# Designing a minibinder for an Acinetobacter DUF7673 domain-containing protein

Target sequence: MFQRLNQEESFKQDAQAKGVPILKRLVEVAKSDTGQSLVVRKFLLGCYDGQRFPFDLTDFRQLDLNLFQDCMAILAMDRSPTREVHEYLDGPEYKGLVNGGALFEQWAKTVKNFSSTD

Starting binder: SASEQAVVDLLEEAKRLIARVPEDDEAGLERILARYLRIARGLPPEYGELLARVLTSRVEQEKLRRRRRRRR

Modelled complex:
Amino acid sequence: MFQRLNQEESFKQDAQAKGVPILKRLVEVAKSDTGQSLVVRKFLLGCYDGQRFPFDLTDFRQLDLNLFQDCMAILAMDRSPTREVHEYLDGPEYKGLVNGGALFEQWAKTVKNFSSTD
Amino acid sequence: SASEQAVVDLLEEAKRLIARVPEDDEAGLERILARYLRIARGLPPEYGELLARVLTSRVEQEKLRRRRRRRR
């Protein structure tokens, strides 16, 4: 039991260390208006609030492999979260013009319109 | 080992106490964390550090779960 506890904590720390820079890269991808950018935006909104923004898993088929792998890394980080995905964008060394909560709510307005037509 | 079992037992005890903290009592979660962090400092370093990290994560996860429930 102790060894499993140790292995799980190690997995979590590794997933968070790798996931935070990947998340920031995916956020930049999600700002564009391409088809893959929309999929990434919808995916991140699903992590942010899955009840408001259910994510269609088959949309992953539209992603280039590297973007898909990045999304899987975010799921690994968010498996046992201590912070919401948008809160990683609020850190002092990453504070700029981006407020994580405000950014995600701005995205929510654009994706909600598209989701209602799908 | 006895030290490994102590970490498991302390973590299970802390989880039971966390489950009894009222949903609106975030300070109660912090008091439990502080108590077990003090206990962790009395353990050999490798065991104390693991207990501290796991329990800190558990308390932060519980705070997050409670915030999500209130969002509706």

All structures and binding effects here are computed predictions, not experimental findings.

## Ser57→Arg

Problem: Is the Ser57→Arg design predicted to bind more poorly than the starting binder?

Solution: No, it is predicted to bind better and becomes the current lead. Ser57, on the binder's third helix, only grazes the target's Glu9, Lys12 and Thr82. Arginine reaches far enough to form a salt bridge with Glu9 and rest against Lys12. Pairing with the acid apparently outweighs sitting near lysine's positive charge.

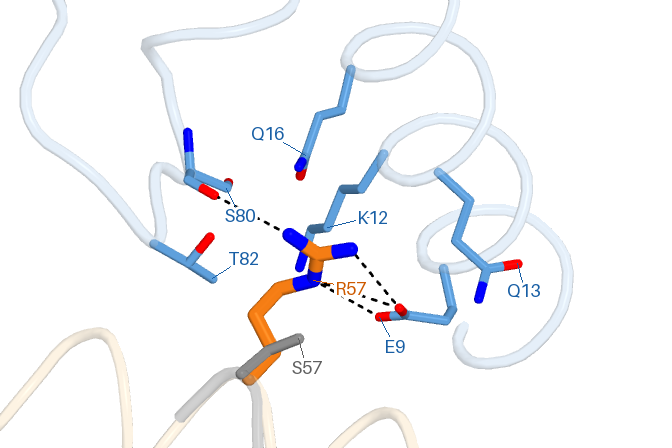
Ser57→Arg near target Glu9, Lys12 and Thr82, with the old side chain gray, the new one orange and target residues blue. Dashes in these pictures mark polar contacts in a single prediction; the description keeps to bonds found in a majority of the models.

## Leu64→Val

Problem: What happens to predicted binding with Leu64→Val?

Solution: It likely goes up, and this design becomes the lead. Further along the third helix, Leu64 lies against the target loop from Pro81 to Glu84. Valine gives up Pro81 but keeps the rest. The binder's Arg57 now reaches Thr82, and its Arg68 hydrogen-bonds to the target backbone at Cys47 and Tyr48. The smaller side chain may let the helix settle closer.

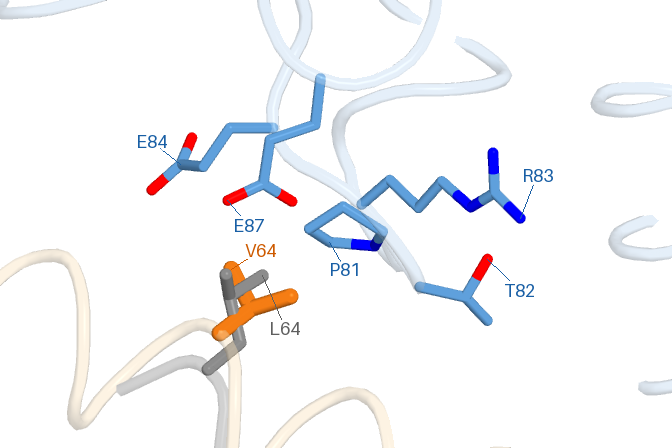
Leu64→Val beside target Pro81, Thr82, Arg83 and Glu84.

## Gln61→Glu

Problem: Is it correct to say that Gln61→Glu outperforms the current lead in predicted binding?

Solution: Incorrect; predicted performance is on par, so the lead stands. Both third-helix side chains touch the target's Ser80. Glutamate trades glutamine's hydrogen bond to that residue's backbone for a salt bridge with target Lys12, plausibly an even exchange.

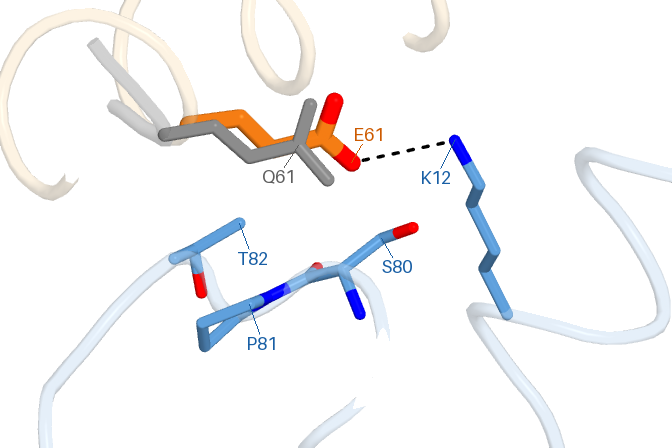
Gln61→Glu near target Lys12 and Ser80.

## Tyr47→His

Problem: If Tyr47→His were the only difference from the current lead, would predicted binding remain the same?

Solution: Yes, about the same, and the change is not kept. Tyr47, early in the binder's third helix, leans on the target's Phe2. Histidine preserves that contact, so a smaller aromatic ring seems sufficient.

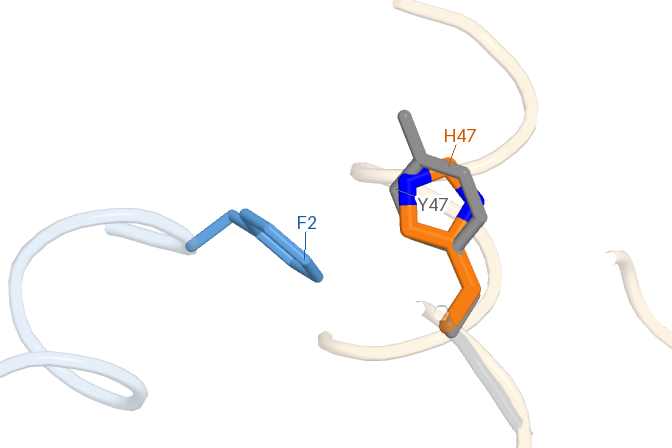
Tyr47→His beside target Phe2.

## Arg57→Tyr

Problem: Is the Arg57→Tyr design expected to hold the target more tightly?

Solution: Seemingly not; its predicted grip loosens sharply, and the lead stays. Tyrosine touches the target's Gln13 and Thr82 but loses arginine's salt bridge with Glu9 and hydrogen bond to Gln16. The binder's Leu50 and Arg53 also leave Glu9, suggesting that Arg57's charge pairing anchors this stretch of helix.

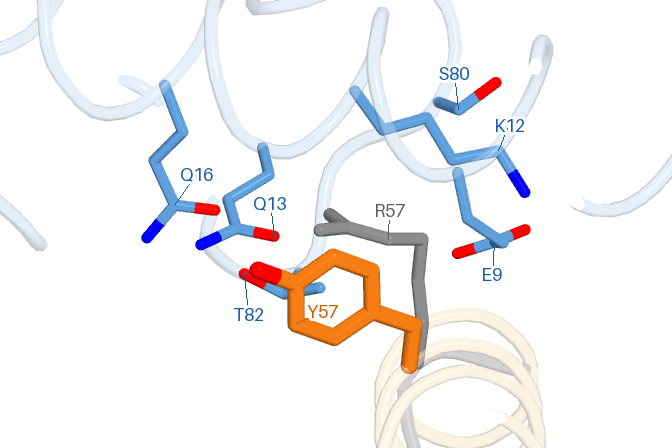
Arg57→Tyr among target Glu9, Gln13, Gln16 and Thr82.

## Val8→Phe, Leu11→Ile and Arg53→Glu

Problem: Which direction does predicted affinity move with Val8→Phe, Leu11→Ile and Arg53→Glu?

Solution: Steeply downward, so none is kept. In the lead, first-helix Val8 and Leu11 touch the target's Met1 and Leu5, respectively, while third-helix Arg53 lies against Glu9. The new design has no reliable modelled position on the target. Crowding by phenylalanine or repulsion between glutamates could contribute, but the changes cannot be separated.

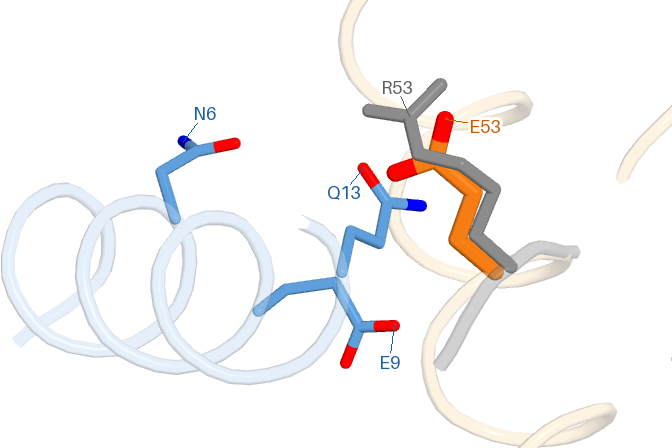
Arg53→Glu near target Asn6, Glu9 and Gln13.

## Glu4→Tyr, Leu50→Tyr and Arg57→Gln

Problem: Is the design with Glu4→Tyr, Leu50→Tyr and Arg57→Gln a poorer predicted binder than the current lead?

Solution: Yes, a far poorer one, and it is dropped. In the lead, first-helix Glu4 touches the target's Phe2, and third-helix Leu50 nestles among Phe2, Leu5, Asn6 and Glu9. How the new design docks is uncertain. Tyrosines may crowd this patch, and glutamine lacks the charge to pair with Glu9.

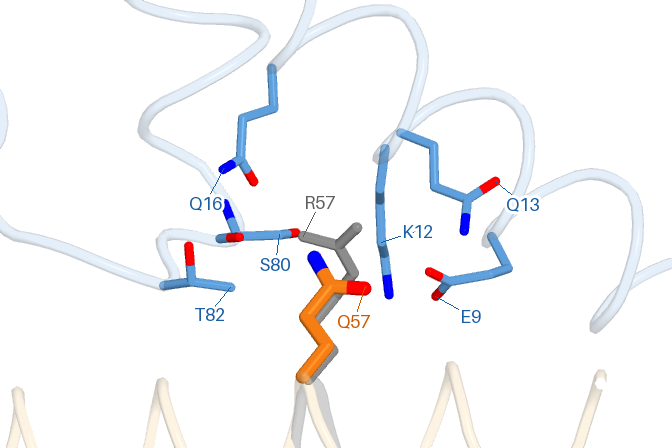
Arg57→Gln, overlaid on the earlier design's pose, near target Glu9, Lys12 and Gln16.

## Tyr47→Arg

Problem: What happens to predicted binding with Tyr47→Arg?

Solution: It likely goes down, so tyrosine stays. Arginine still touches the target's Phe2, so the contacts alone do not explain the drop. Since histidine is tolerated, an aromatic ring may suit Phe2 better than a flexible, charged chain.

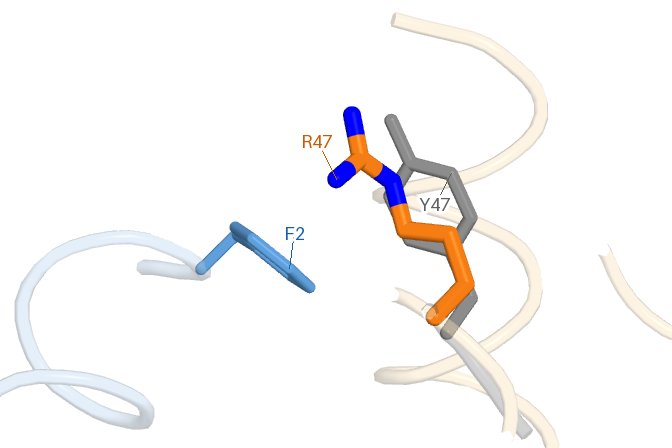
Tyr47→Arg beside target Phe2.

## Val54→Asn and Arg57→Leu

Problem: Is it correct to say that Val54→Asn with Arg57→Leu outperforms the current lead in predicted binding?

Solution: Incorrect; it is predicted to underperform badly and is set aside. Both original third-helix residues contact the target's Glu9, while the new design finds no dependable placement. Asparagine removes a nonpolar surface and leucine cannot form a salt bridge; either or both could matter.

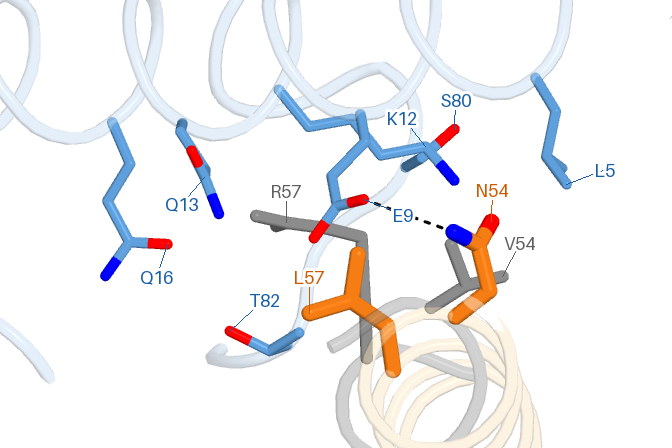
Val54→Asn and Arg57→Leu near target Leu5, Glu9 and Lys12.

## Val64→Phe and Arg68→Tyr

Problem: If Val64→Phe and Arg68→Tyr were the only differences from the current lead, would predicted binding remain the same?

Solution: No, it would decrease greatly, so neither is kept. Phenylalanine keeps valine's loop contacts and adds the target's Pro81. Tyrosine, late in the third helix, only brushes target Glu84, losing arginine's salt bridge there and its backbone hydrogen bonds to Cys47 and Tyr48. That loss is a plausible cause, though phenylalanine's bulk may contribute.

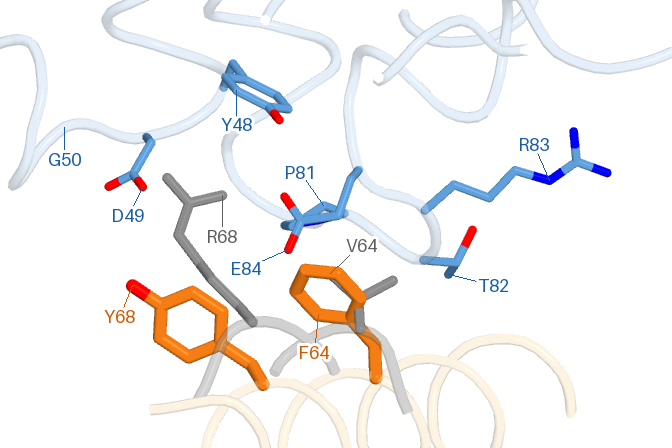
Val64→Phe and Arg68→Tyr near target Tyr48 and the Pro81–Glu84 loop.

## Ile32→Val, Val54→Ile and Gln61→Glu

Problem: Is the design with Ile32→Val, Val54→Ile and Gln61→Glu expected to hold the target more tightly?

Solution: Seemingly yes, and all three changes enter the lead. The binder's Ile54 retains contact with target Glu9 and extends to the nonpolar Leu5. Glu61 again pairs with target Lys12, while position 32, on the second helix, makes no lasting target contact with either side chain. Gln61→Glu alone is neutral, so better filling at position 54 is a reasonable but unconfirmed explanation.

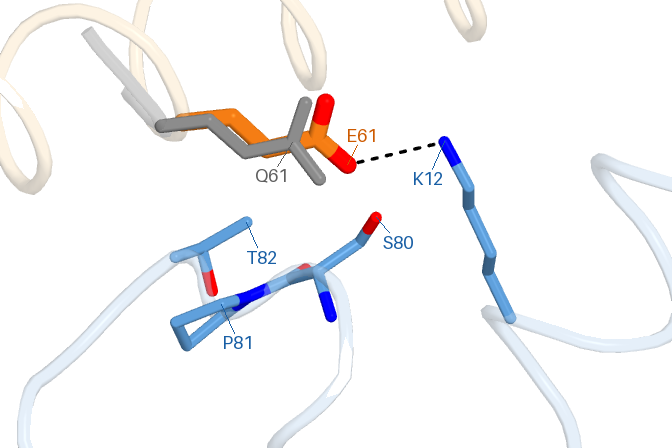
Gln61→Glu beside target Lys12 and Ser80.

## Glu4→Ile

Problem: Which direction does predicted affinity move with Glu4→Ile?

Solution: Sharply downward, so glutamate stays. Isoleucine keeps the contact with target Phe2 and adds Met1. However, the binder's Val7 loses Phe2, Leu11 loses Leu5, and Leu50 loses Glu9. Despite some new contacts along the third helix, the branched side chain may nudge the first helix out of place.

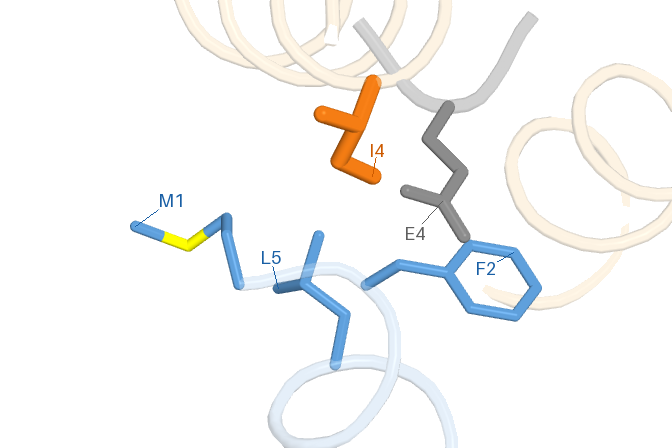
Glu4→Ile near target Met1, Phe2 and Leu5.

## Glu4→Arg, Glu60→Gln and Val64→Thr

Problem: Is the design with Glu4→Arg, Glu60→Gln and Val64→Thr a poorer predicted binder than the current lead?

Solution: No, a roughly equivalent one, and the lead is unchanged. Arg4 still touches the target's Phe2, and third-helix Gln60 still touches Thr82. Threonine, shaped much like valine, loses target Pro81 but hydrogen-bonds to Thr82's backbone. Positions 4 and 60 may not need a negative charge, although opposing effects could be cancelling.

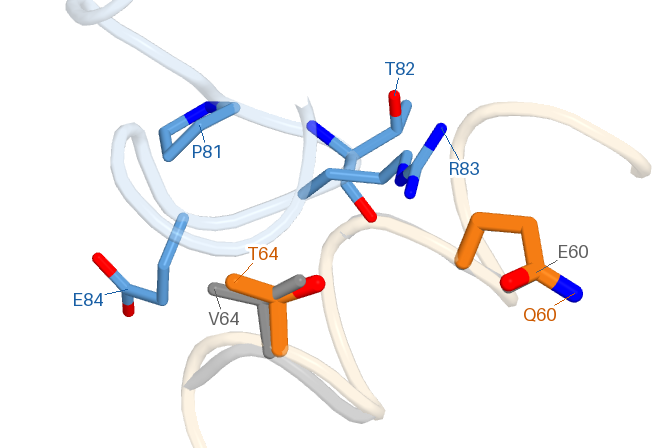
Val64→Thr and Glu60→Gln along the target's Pro81–Glu84 loop.

## Leu11→Phe and Arg57→Gln

Problem: What happens to predicted binding with Leu11→Phe and Arg57→Gln?

Solution: It likely goes down, and both are discarded. Phenylalanine touches the target's Leu5, as leucine does. Glutamine only skims its target neighbours, losing the Glu9 salt bridge and Gln16 hydrogen bond. The binder's Arg53 pairs with Glu9 instead, perhaps softening the loss. Arg57's removal is the likelier culprit, though it is not isolated here.

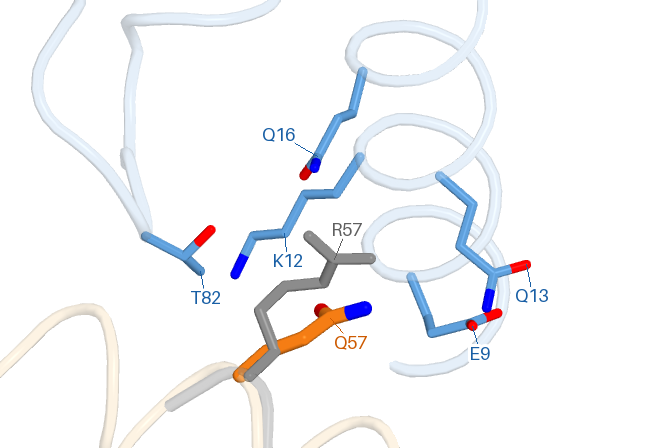
Arg57→Gln near target Glu9, Lys12 and Gln16.

## Arg53→Leu and Ile54→Tyr

Problem: Is it correct to say that Arg53→Leu with Ile54→Tyr outperforms the current lead in predicted binding?

Solution: Incorrect; it is predicted to underperform, so the lead holds. Leu53 gives up the target's Glu9 and just grazes Gln13. Tyr54 keeps Leu5 and Glu9 and hydrogen-bonds to Asn6, but the binder's Leu50 loses Asn6 and Glu9, and Arg57 no longer lies snugly against Glu9. Tyrosine's bulk, the missing arginine or both may loosen this patch.

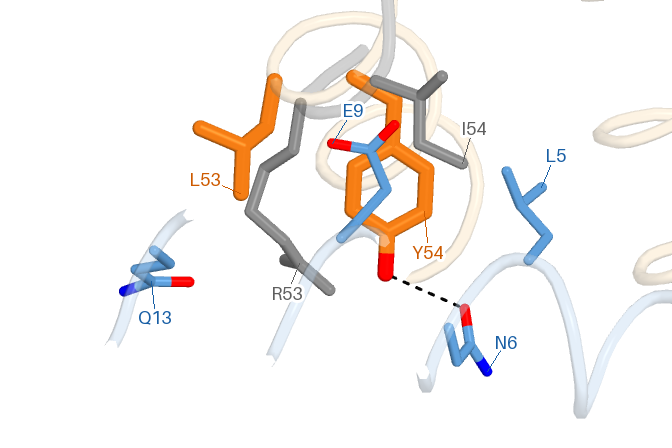
Arg53→Leu and Ile54→Tyr near target Leu5, Asn6, Glu9 and Gln13.

## Leu11→Asp and Arg65→Ala

Problem: If Leu11→Asp and Arg65→Ala were the only differences from the current lead, would predicted binding remain the same?

Solution: No, it would increase, and both join the lead. Aspartate touches the target's Leu5, as leucine does, and neither side chain at third-helix position 65 engages the target consistently. The binder's Arg72 loses its contact with target Gln51. These contacts do not explain the gain, and neither change can be credited alone.

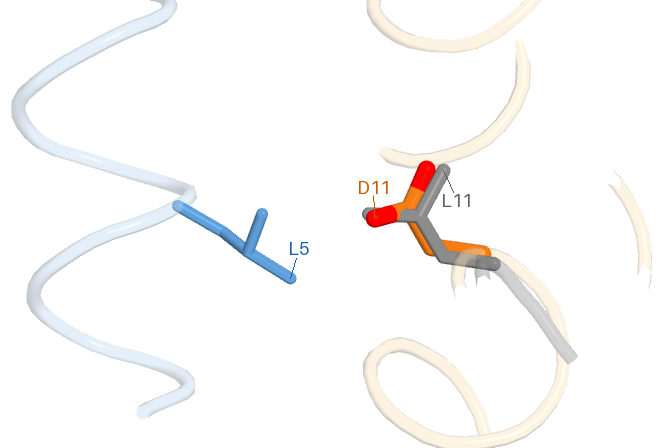
Leu11→Asp beside target Leu5.

## The final design

The best design carries Leu11→Asp, Ile32→Val, Val54→Ile, Ser57→Arg, Gln61→Glu, Leu64→Val and Arg65→Ala. It is predicted to bind far better than the starting binder, with a confidently modelled interface.

Final binder: SASEQAVVDLDEEAKRLIARVPEDDEAGLERVLARYLRIARGLPPEYGELLARILTRRVEEEKVARRRRRRR

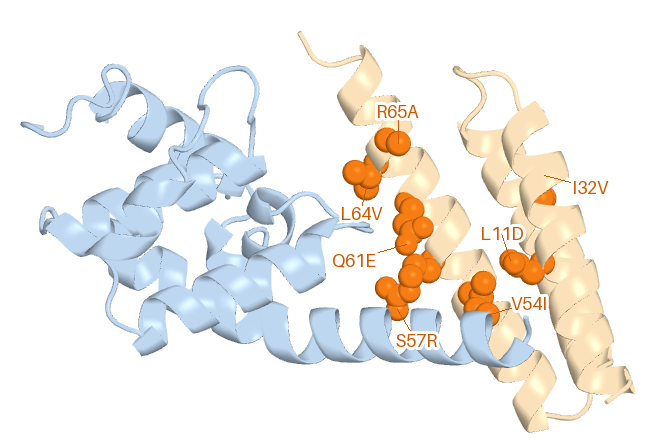
The final complex, with the target pale blue, the binder pale orange and changed side chains as orange spheres.

## What this target wants from a binder

The predictions favor arginine at binder position 57, pairing with target Glu9 and hydrogen-bonding to Gln16. Every design that replaces it fares worse. They also favor retaining Arg53 beside Glu9 and Arg68 beside Glu84, Cys47 and Tyr48, though these are only changed alongside other residues. Glutamine and glutamate both serve at 61.

Around the target's Phe2 and Leu5, the predictions favor an aromatic ring at binder position 47 and, more tentatively, medium-sized nonpolar side chains at 8, 50 and 54. Position 4 appears to suit a long polar residue, and 11 need not be hydrophobic. Against the target's Pro81–Glu84 loop, position 64 does well with compact valine and seems to tolerate threonine.

The predictions argue against isoleucine at 4 and arginine at 47. Large aromatics at 4, 8, 11, 50, 54, 64 and 68 also call for caution, since each appears only in combinations with weaker predicted binding.